# A nanobody against the helix and strand of a FeoA-like protein

A leucine at the end of a helix lay in the middle of this binding site, with an arginine one turn away and a glycine-containing loop and a strand nearby. The target was a bacterial ferrous iron transporter FeoA-like domain-containing protein. All structures and outcomes here were computed, and nothing was measured.

Target sequence: MASLSQLQVGQSARVDAIAGDTTLGQRLMALGLLPGTQLSVIRVAPLGDPITIETHGGQLSLRRADAQHVTVTVDPAQ

Starting nanobody, numbered sequentially along its chain: QVQLVESGGGLVQAGGSLRLSCAASGAISGFYTMTWFRQAPGKEREFVAAVFIRTGGTTYLPSVKGRFTISRDNAKNTVYLQMSSLKPEDTAVYYCGGVDASGGISVDSYFYWGQGTQVTVSS

In silico complex, binder last:
């Protein structure tokens, strides 16, 4: 079990859970981050923050402080 | 400023169907997602479904997957929730939400919420 904030560019994962307060959780789910969602990290800004992920609905950027609340199962390397 | 107005709620017997509508006061093409949440008495608001406006992709709460269908009509600036095989556990106020797509998409994006529509499923 890993945190989304720990993923590197090119890694993909499936969301397991979203921790944190109700407000952040609702916002993340409204952005399409739910248990079962497949995602990949497509970009990390030069200073290491924010990260940009891609889901089936599009791209979104997250600060690592917010991404640390998203628990994922990382897909095997190919 | 965009307003979201839900309609279509009501009383229905278990096993029945309802179609909820969420009418936006402006173009929904400017949204990243539109969503349905619900809140039962004494419980926290719970995610139900989302549609990604640009792609049409959908995501569902596992307990409603296969029974509920979210859809959008960009020309009418409206999002729908078709609910079938309704259960008493689906009883809640259903809220429409929308995430503004202007600027970068993040947790800091502006979120719109409607006032809610009551759905009651009798046994």
């Amino acid at each position: 079990m890993a945190s989304l904030s720990q993923l590197q560019v090119g890694q993909s994962a499936r969301v397991d859970a979203i921790a944190g307060d109700t407000t952040l959780g609702q916002r993340l789910m409204a952005l399409g981050l739910l248990p079962g969602t497949q995602l990949s990290v497509i970009r990390v800004a030069p200073l290491g923050d924010p990260i940009t992920i891609e889901t089936h609905g599009g791209q979104l950027s997250l600060r690592r402080a917010d991404a640390q609340h998203v628990t994922v199962t990382v897909d095997p390397a190919q | 400023q965009v307003q979201l107005v839900e309609s279509g709620g009501g009383l229905v017997q278990a096993g029945g169907s309802l179609r909820l509508s969420c009418a936006a006061s402006g173009a929904i093409s400017g949204f990243y997602t539109m969503t349905w949440f619900r809140q039962a008495p004494g419980k926290e608001r719970e995610f139900v479904a989302a549609v990604f406006i640009r792609t049409g992709g959908t995501t569902y709460l596992p307990s409603v997957k296969g029974r509920f269908t979210i859809s959008r009509d960009n020309a009418k600036n409206t999002v729908y929730l078709q609910m079938s095989s309704l259960k008493p556990e689906d009883t809640a106020v259903y809220y429409c939400g929308g995430v503004d797509a202007s600027g970068g998409i993040s947790v800091d994006s502006y979120f719109y919420w409607g006032q809610g529509t009551q759905v009651t499923v009798s046994s």

In the starting model, the binder's Tyr32, Val99 and Phe111 surrounded that leucine, target Leu31. Framework phenylalanines lay against the helix, CDR2 reached the loop, and CDR3 met both helix and strand.

## The glycine loop and the helix face

The first mutant, F52W/I105V, was predicted to be beneficial, and both mutations were kept. In CDR2, the larger ring of Trp52 covered the same target residues as phenylalanine: Gly32, His56 and Gly57. In CDR3, Val105 preserved the packing against target Leu60 and the main-chain hydrogen bond with Ser61. These unchanged contacts did not explain the gain.

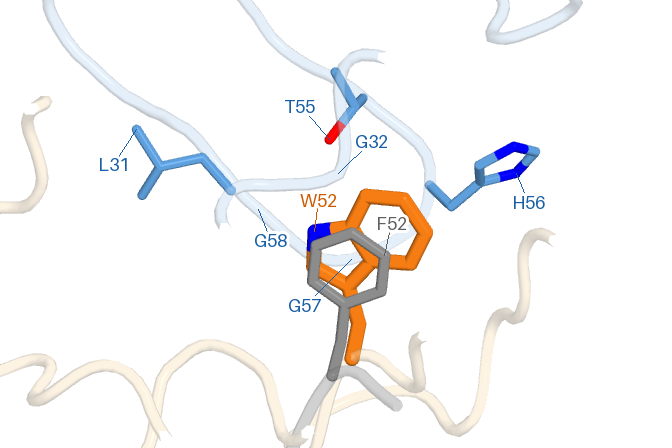
F52W beside target Gly32, His56 and Gly57, with the old side chain gray, the new one orange and target residues blue. Each close-up shows one of several predicted models, with close polar atoms joined by dashes; the text follows the consensus of the predictions, so the two can differ.

V107M/F111L, both in CDR3, was predicted to be neutral and was not kept. Methionine left target Leu24 but reached Leu31, Leu62 and Asp66, while binder Leu111 held target Ala30 and lost Arg27. A gain at one position may have offset a loss at the other.

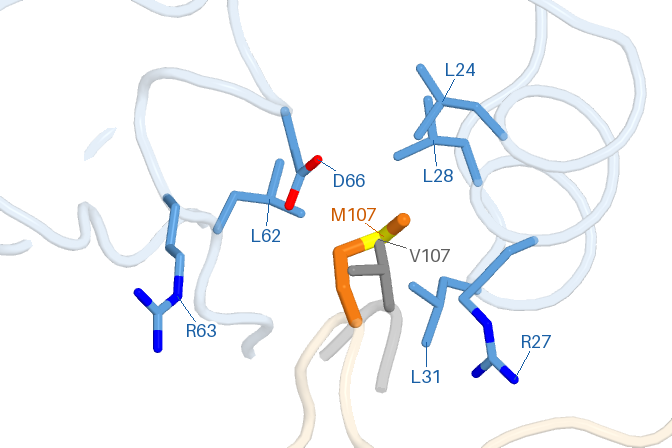
V107M among target Leu24, Arg27, Leu28, Leu31 and Leu62.

## CDR1 between helix and strand

With Y32R/T59S, the modelled interface deteriorated sharply. Binder Tyr32 had spanned target Leu31, Gly58 and Leu60; arginine packed only against Leu31, though it hydrogen-bonded to the Gln59 backbone. In CDR2, Ser59 stayed on target Leu34 and bonded to the Pro35 backbone. The new hydrogen bonds apparently could not replace the lost packing.

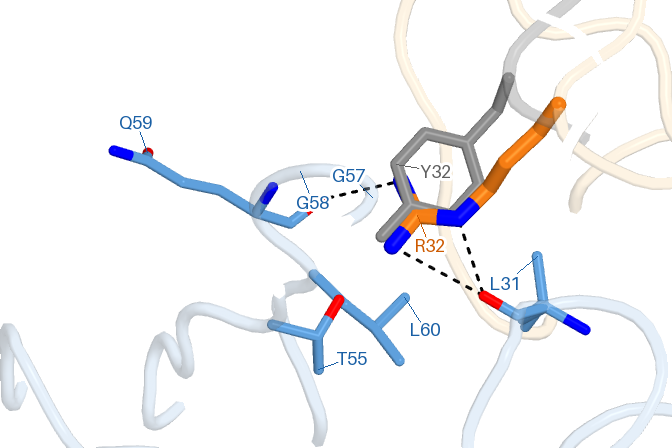
Y32R near target Leu31, Gly58, Gln59 and Leu60.

Y32L alone was predicted to be strongly deleterious. Leucine retained target Leu31 but fell short of Gly58 and Leu60, and contacts shifted at binder Phe37 and Val107. This isolated mutation suggested that hydrophobicity was not enough, and that tyrosine's long, flat side chain served to bridge helix and strand.

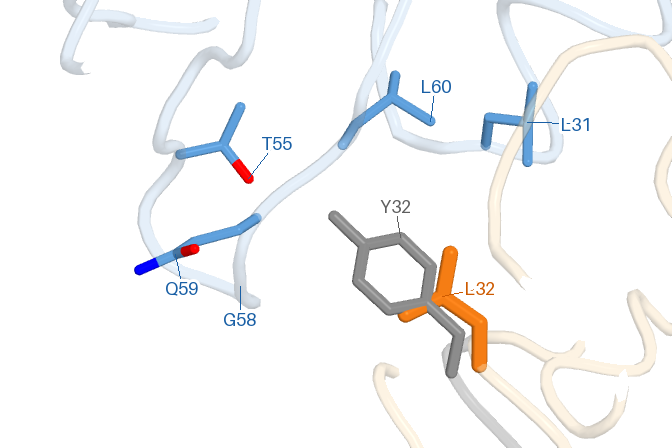
Y32L with target Leu31, Gly58 and Leu60.

## CDR contacts across the site

W52T/S106L made the modelled interface deteriorate severely, and the binder could no longer be placed reliably. Threonine removed the broad ring that had covered target Gly32, His56 and Gly57, while leucine added bulk where CDR3 Ser106 had only grazed target Leu31 and Ser61. Either could have been responsible.

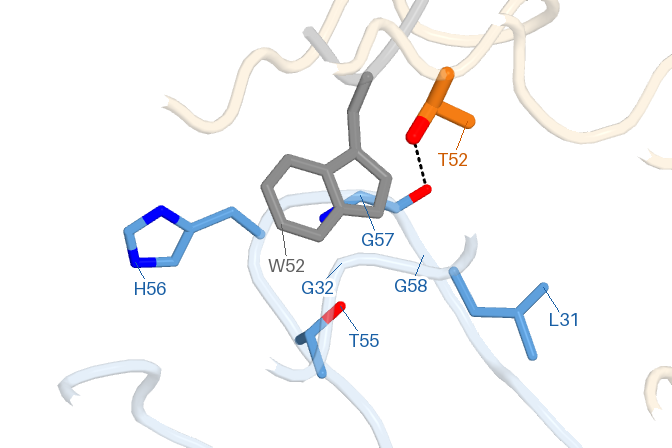
The site of W52T, with target Gly32, His56 and Gly57.

The prediction for Y32N/V105D was strongly deleterious, with no dependable bound arrangement. Asparagine removed the binder's aromatic bridge, and aspartate put a charge where valine had met target Leu60. Burying a carboxylate against leucine is generally costly, so both mutations plausibly contributed.

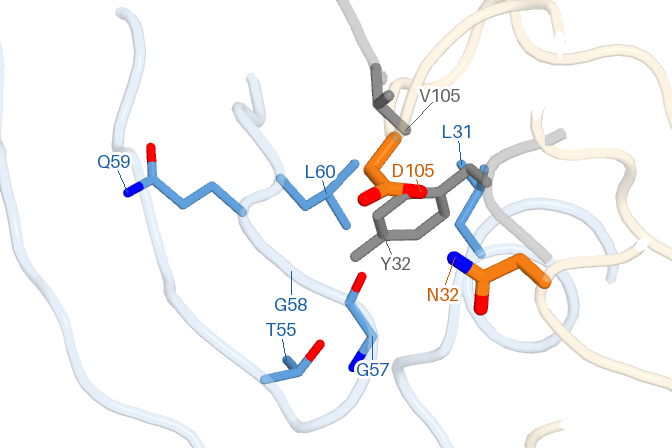
The sites of V105D and Y32N, with target Leu31, Gly58 and Leu60.

V99L/F111D was also predicted to be highly deleterious, leaving the binder's position uncertain. Both original CDR3 residues had rested on the helix at target Ala30. Aspartate might have been expected to pair with target Arg27, but losing the ring, or crowding the helix with leucine, may have outweighed any attraction.

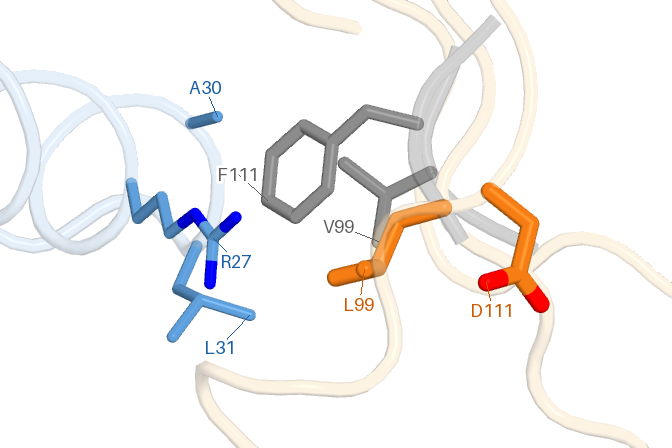
The sites of V99L and F111D, with target Arg27, Ala30 and Leu31.

With G57A in CDR2, the modelled interface improved, and this mutant became the best design so far. The binder's glycine had brushed target His56; alanine lightly touched target Gly57 as well. So little added contact hardly explained the result, although alanine may also have steadied CDR2 by restricting its backbone.

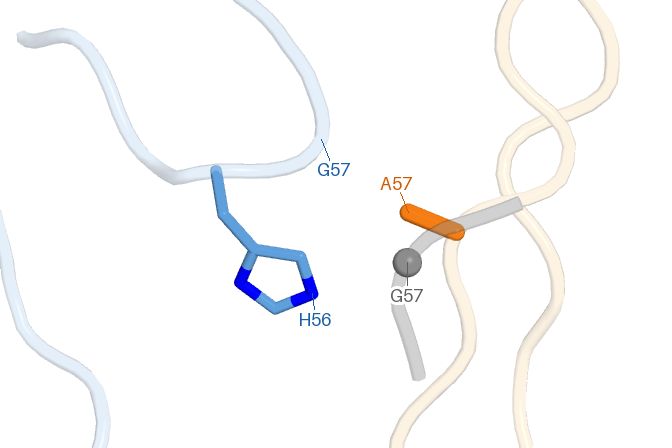
Binder mutation G57A opposite target His56 and Gly57.

Y32I/V105F was predicted to be strongly deleterious. Binder Ile32 kept target Leu31 but lost Gly58 and Gln59, echoing the earlier leucine. Binder Phe105 preserved the main-chain bond with target Ser61 yet no longer packed against Leu60, suggesting that a large ring fitted poorly beside the strand.

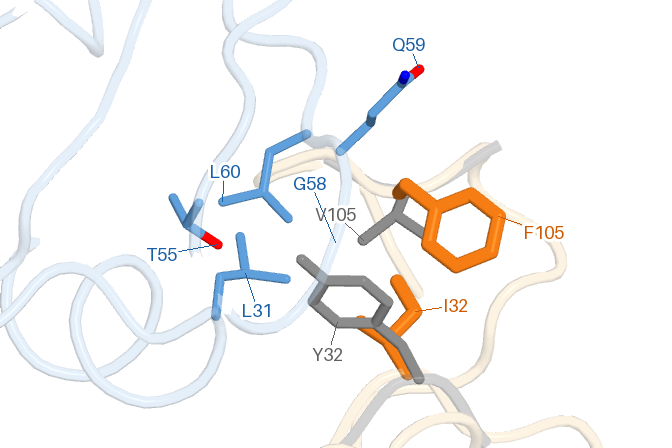
V105F and Y32I near target Leu31, Gln59 and Leu60.

## The end of the helix

The modelled interface deteriorated greatly with T33A/W52H. In CDR1, alanine lacked the hydroxyl through which Thr33 had bonded to the target's Ala30 backbone. Binder His52 touched target Leu31 and Gly57 but gave up Gly32 and His56, and binder Val99 came away from Ala30. New contacts elsewhere apparently did not compensate.

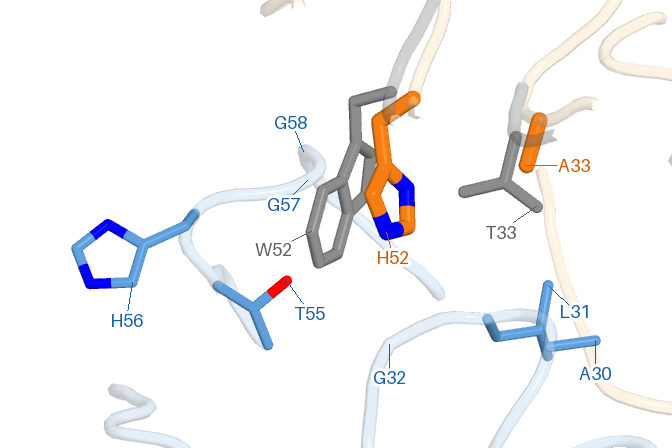
W52H and T33A around target Ala30, Gly32, His56 and Gly57.

T33Q/W52F was likewise predicted to be strongly deleterious. Binder Gln33 kept the bond to target Ala30 and added packing against Leu31, but binder Phe52 retained only target Gly57, and binder Thr35 lost Ala30. Since phenylalanine had reached further in the starting design, the longer glutamine may have disturbed the fit.

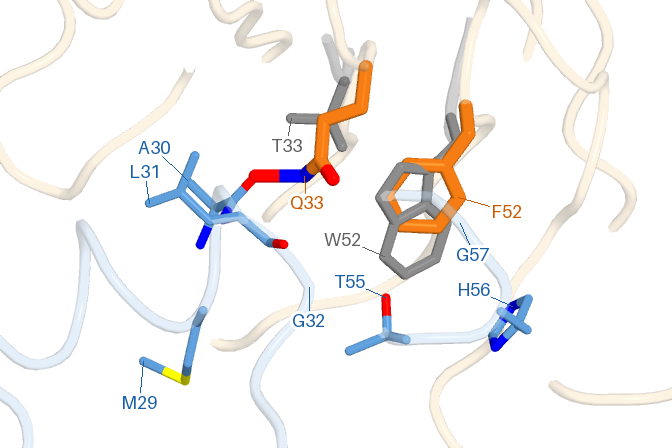
W52F and T33Q with target Ala30, Leu31, Gly32 and Gly57.

## Around the target's arginines

For S106T/F111W, the predicted effect was deleterious. Binder Thr106 remained as peripheral as serine, while Trp111 kept target Arg27 and Ala30 but exchanged Leu31 for Gln26. Trading a hydrophobic partner for a polar one may have been unfavorable, though the mutations were not tested separately.

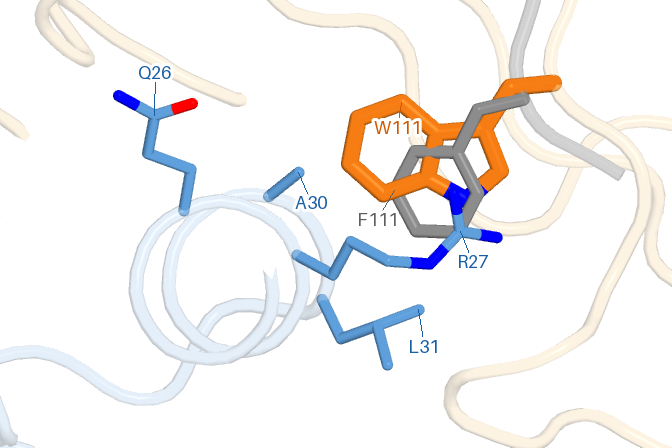
F111W against target Gln26, Arg27, Ala30 and Leu31.

T59G/F111K also caused the modelled interface to deteriorate. Glycine gave up most contact with target Leu34. Lysine lost target Ala30 and Leu31 and brought a positive charge close to Arg27, probably repelling it. That arginine's hydrogen bonds to the backbone of binder Val107 and Ser109 disappeared too.

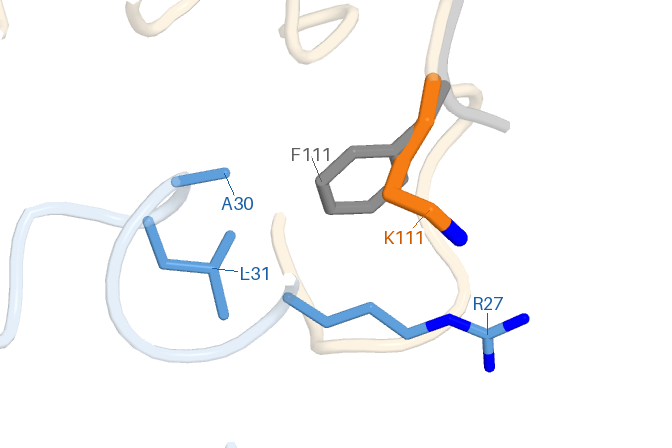
F111K beside target Arg27, Ala30 and Leu31.

T55S/D108E was predicted to be neutral, leaving the best design so far unchanged. In CDR2, Ser55 skimmed target Gly57 as threonine had. In CDR3, Glu108 maintained the salt bridge with target Arg63, though it approached the like-charged Asp66. Either acidic side chain seemed acceptable.

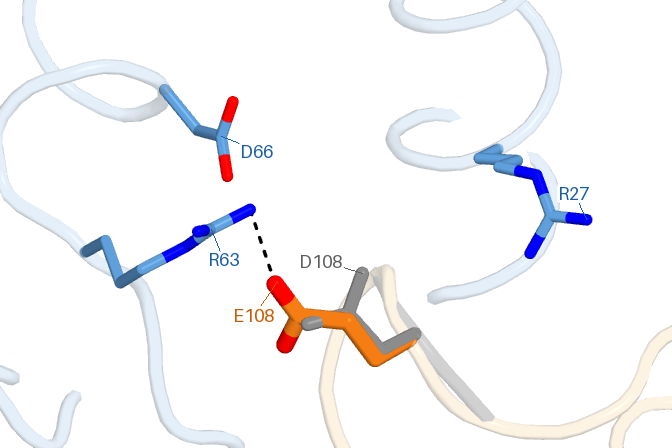
D108E near target Arg27, Arg63 and Asp66.

## Both sides of the central leucine

With Y32R/V99W, the modelled interface deteriorated drastically, and no trustworthy placement emerged. Arginine again displaced the bridging tyrosine, while tryptophan demanded far more room than valine had occupied against target Ala30. Crowding may therefore have compounded the loss of packing.

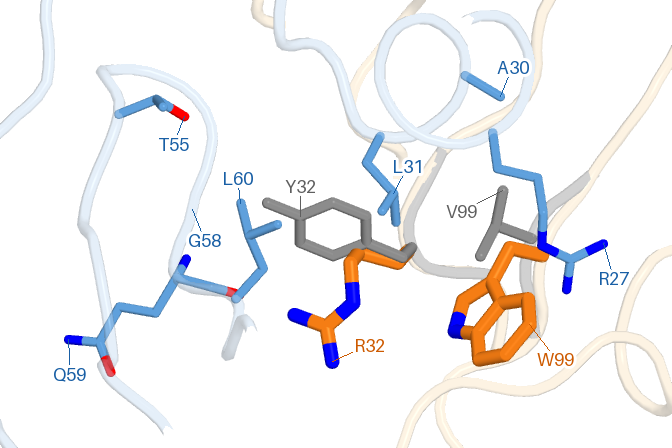
Y32R and V99W laid onto the earlier design's pose, with target Ala30, Leu31 and Leu60.

T33S/V107M was predicted to be beneficial, and both mutations were kept. Serine preserved the hydrogen bond to the target's Ala30 backbone. Where valine had packed against target Leu24 and Leu28, flexible methionine lay among Arg27, Leu28, Leu31, Leu62 and Asp66. Binder Tyr32 also gained a bond to the Leu31 backbone, although CDR3 lost its backbone bonds to Arg27. Methionine may have paid off here because binder Phe111 was retained, unlike in V107M/F111L, but serine could also have contributed.

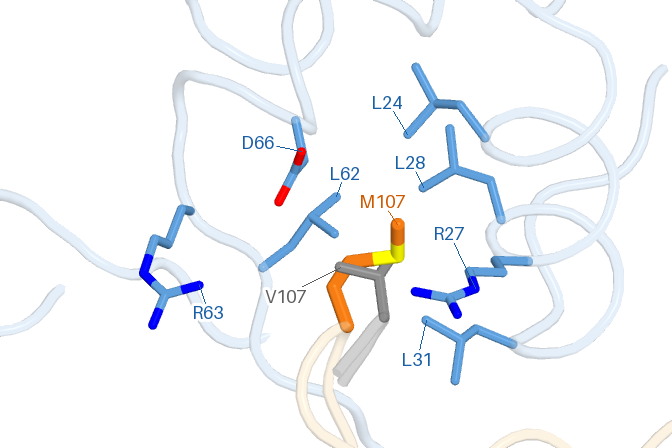
V107M with target Arg27, Leu28, Leu31, Leu62 and Asp66.

## The interface as a whole

That last mutant was the best overall. It carried T33S/F52W/G57A/I105V/V107M, and its confidently modelled interface was greatly improved over the start.

Final sequence: QVQLVESGGGLVQAGGSLRLSCAASGAISGFYSMTWFRQAPGKEREFVAAVWIRTGATTYLPSVKGRFTISRDNAKNTVYLQMSSLKPEDTAVYYCGGVDASGGVSMDSYFYWGQGTQVTVSS

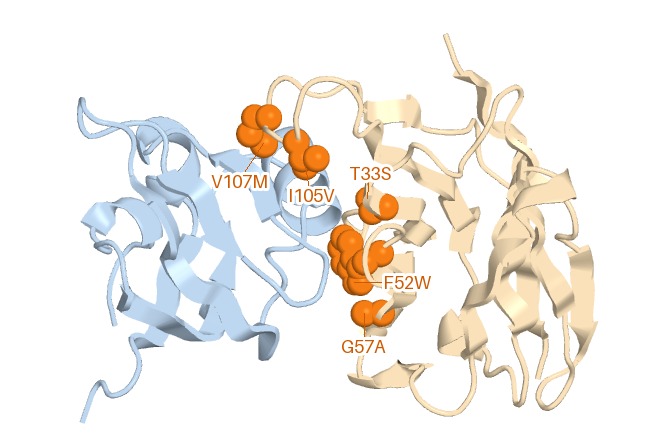
The final complex, with the target pale blue, the binder pale orange and side chains that differ from the start as orange spheres.

The predictions favored a binder that enclosed target Ala30 and Leu31 with aromatic side chains: Tyr32 bridging toward the strand, Trp52 covering the nearby glycines, and Phe111 lying along the helix. They favored a small hydroxyl-bearing residue at binder position 33, alanine at 57, compact hydrophobic residues at 99 and 105, and, alongside Ser33 and Phe111, methionine at 107. An acid at binder position 108 paired with target Arg63, while the backbone at 105 bonded to target Ser61.

The clearest thing to avoid was replacing binder Tyr32. On the less direct evidence of paired mutations, the predictions also disfavored shrinking Trp52, enlarging Val99, adding charge or a ring at 105, and placing either charge at 111.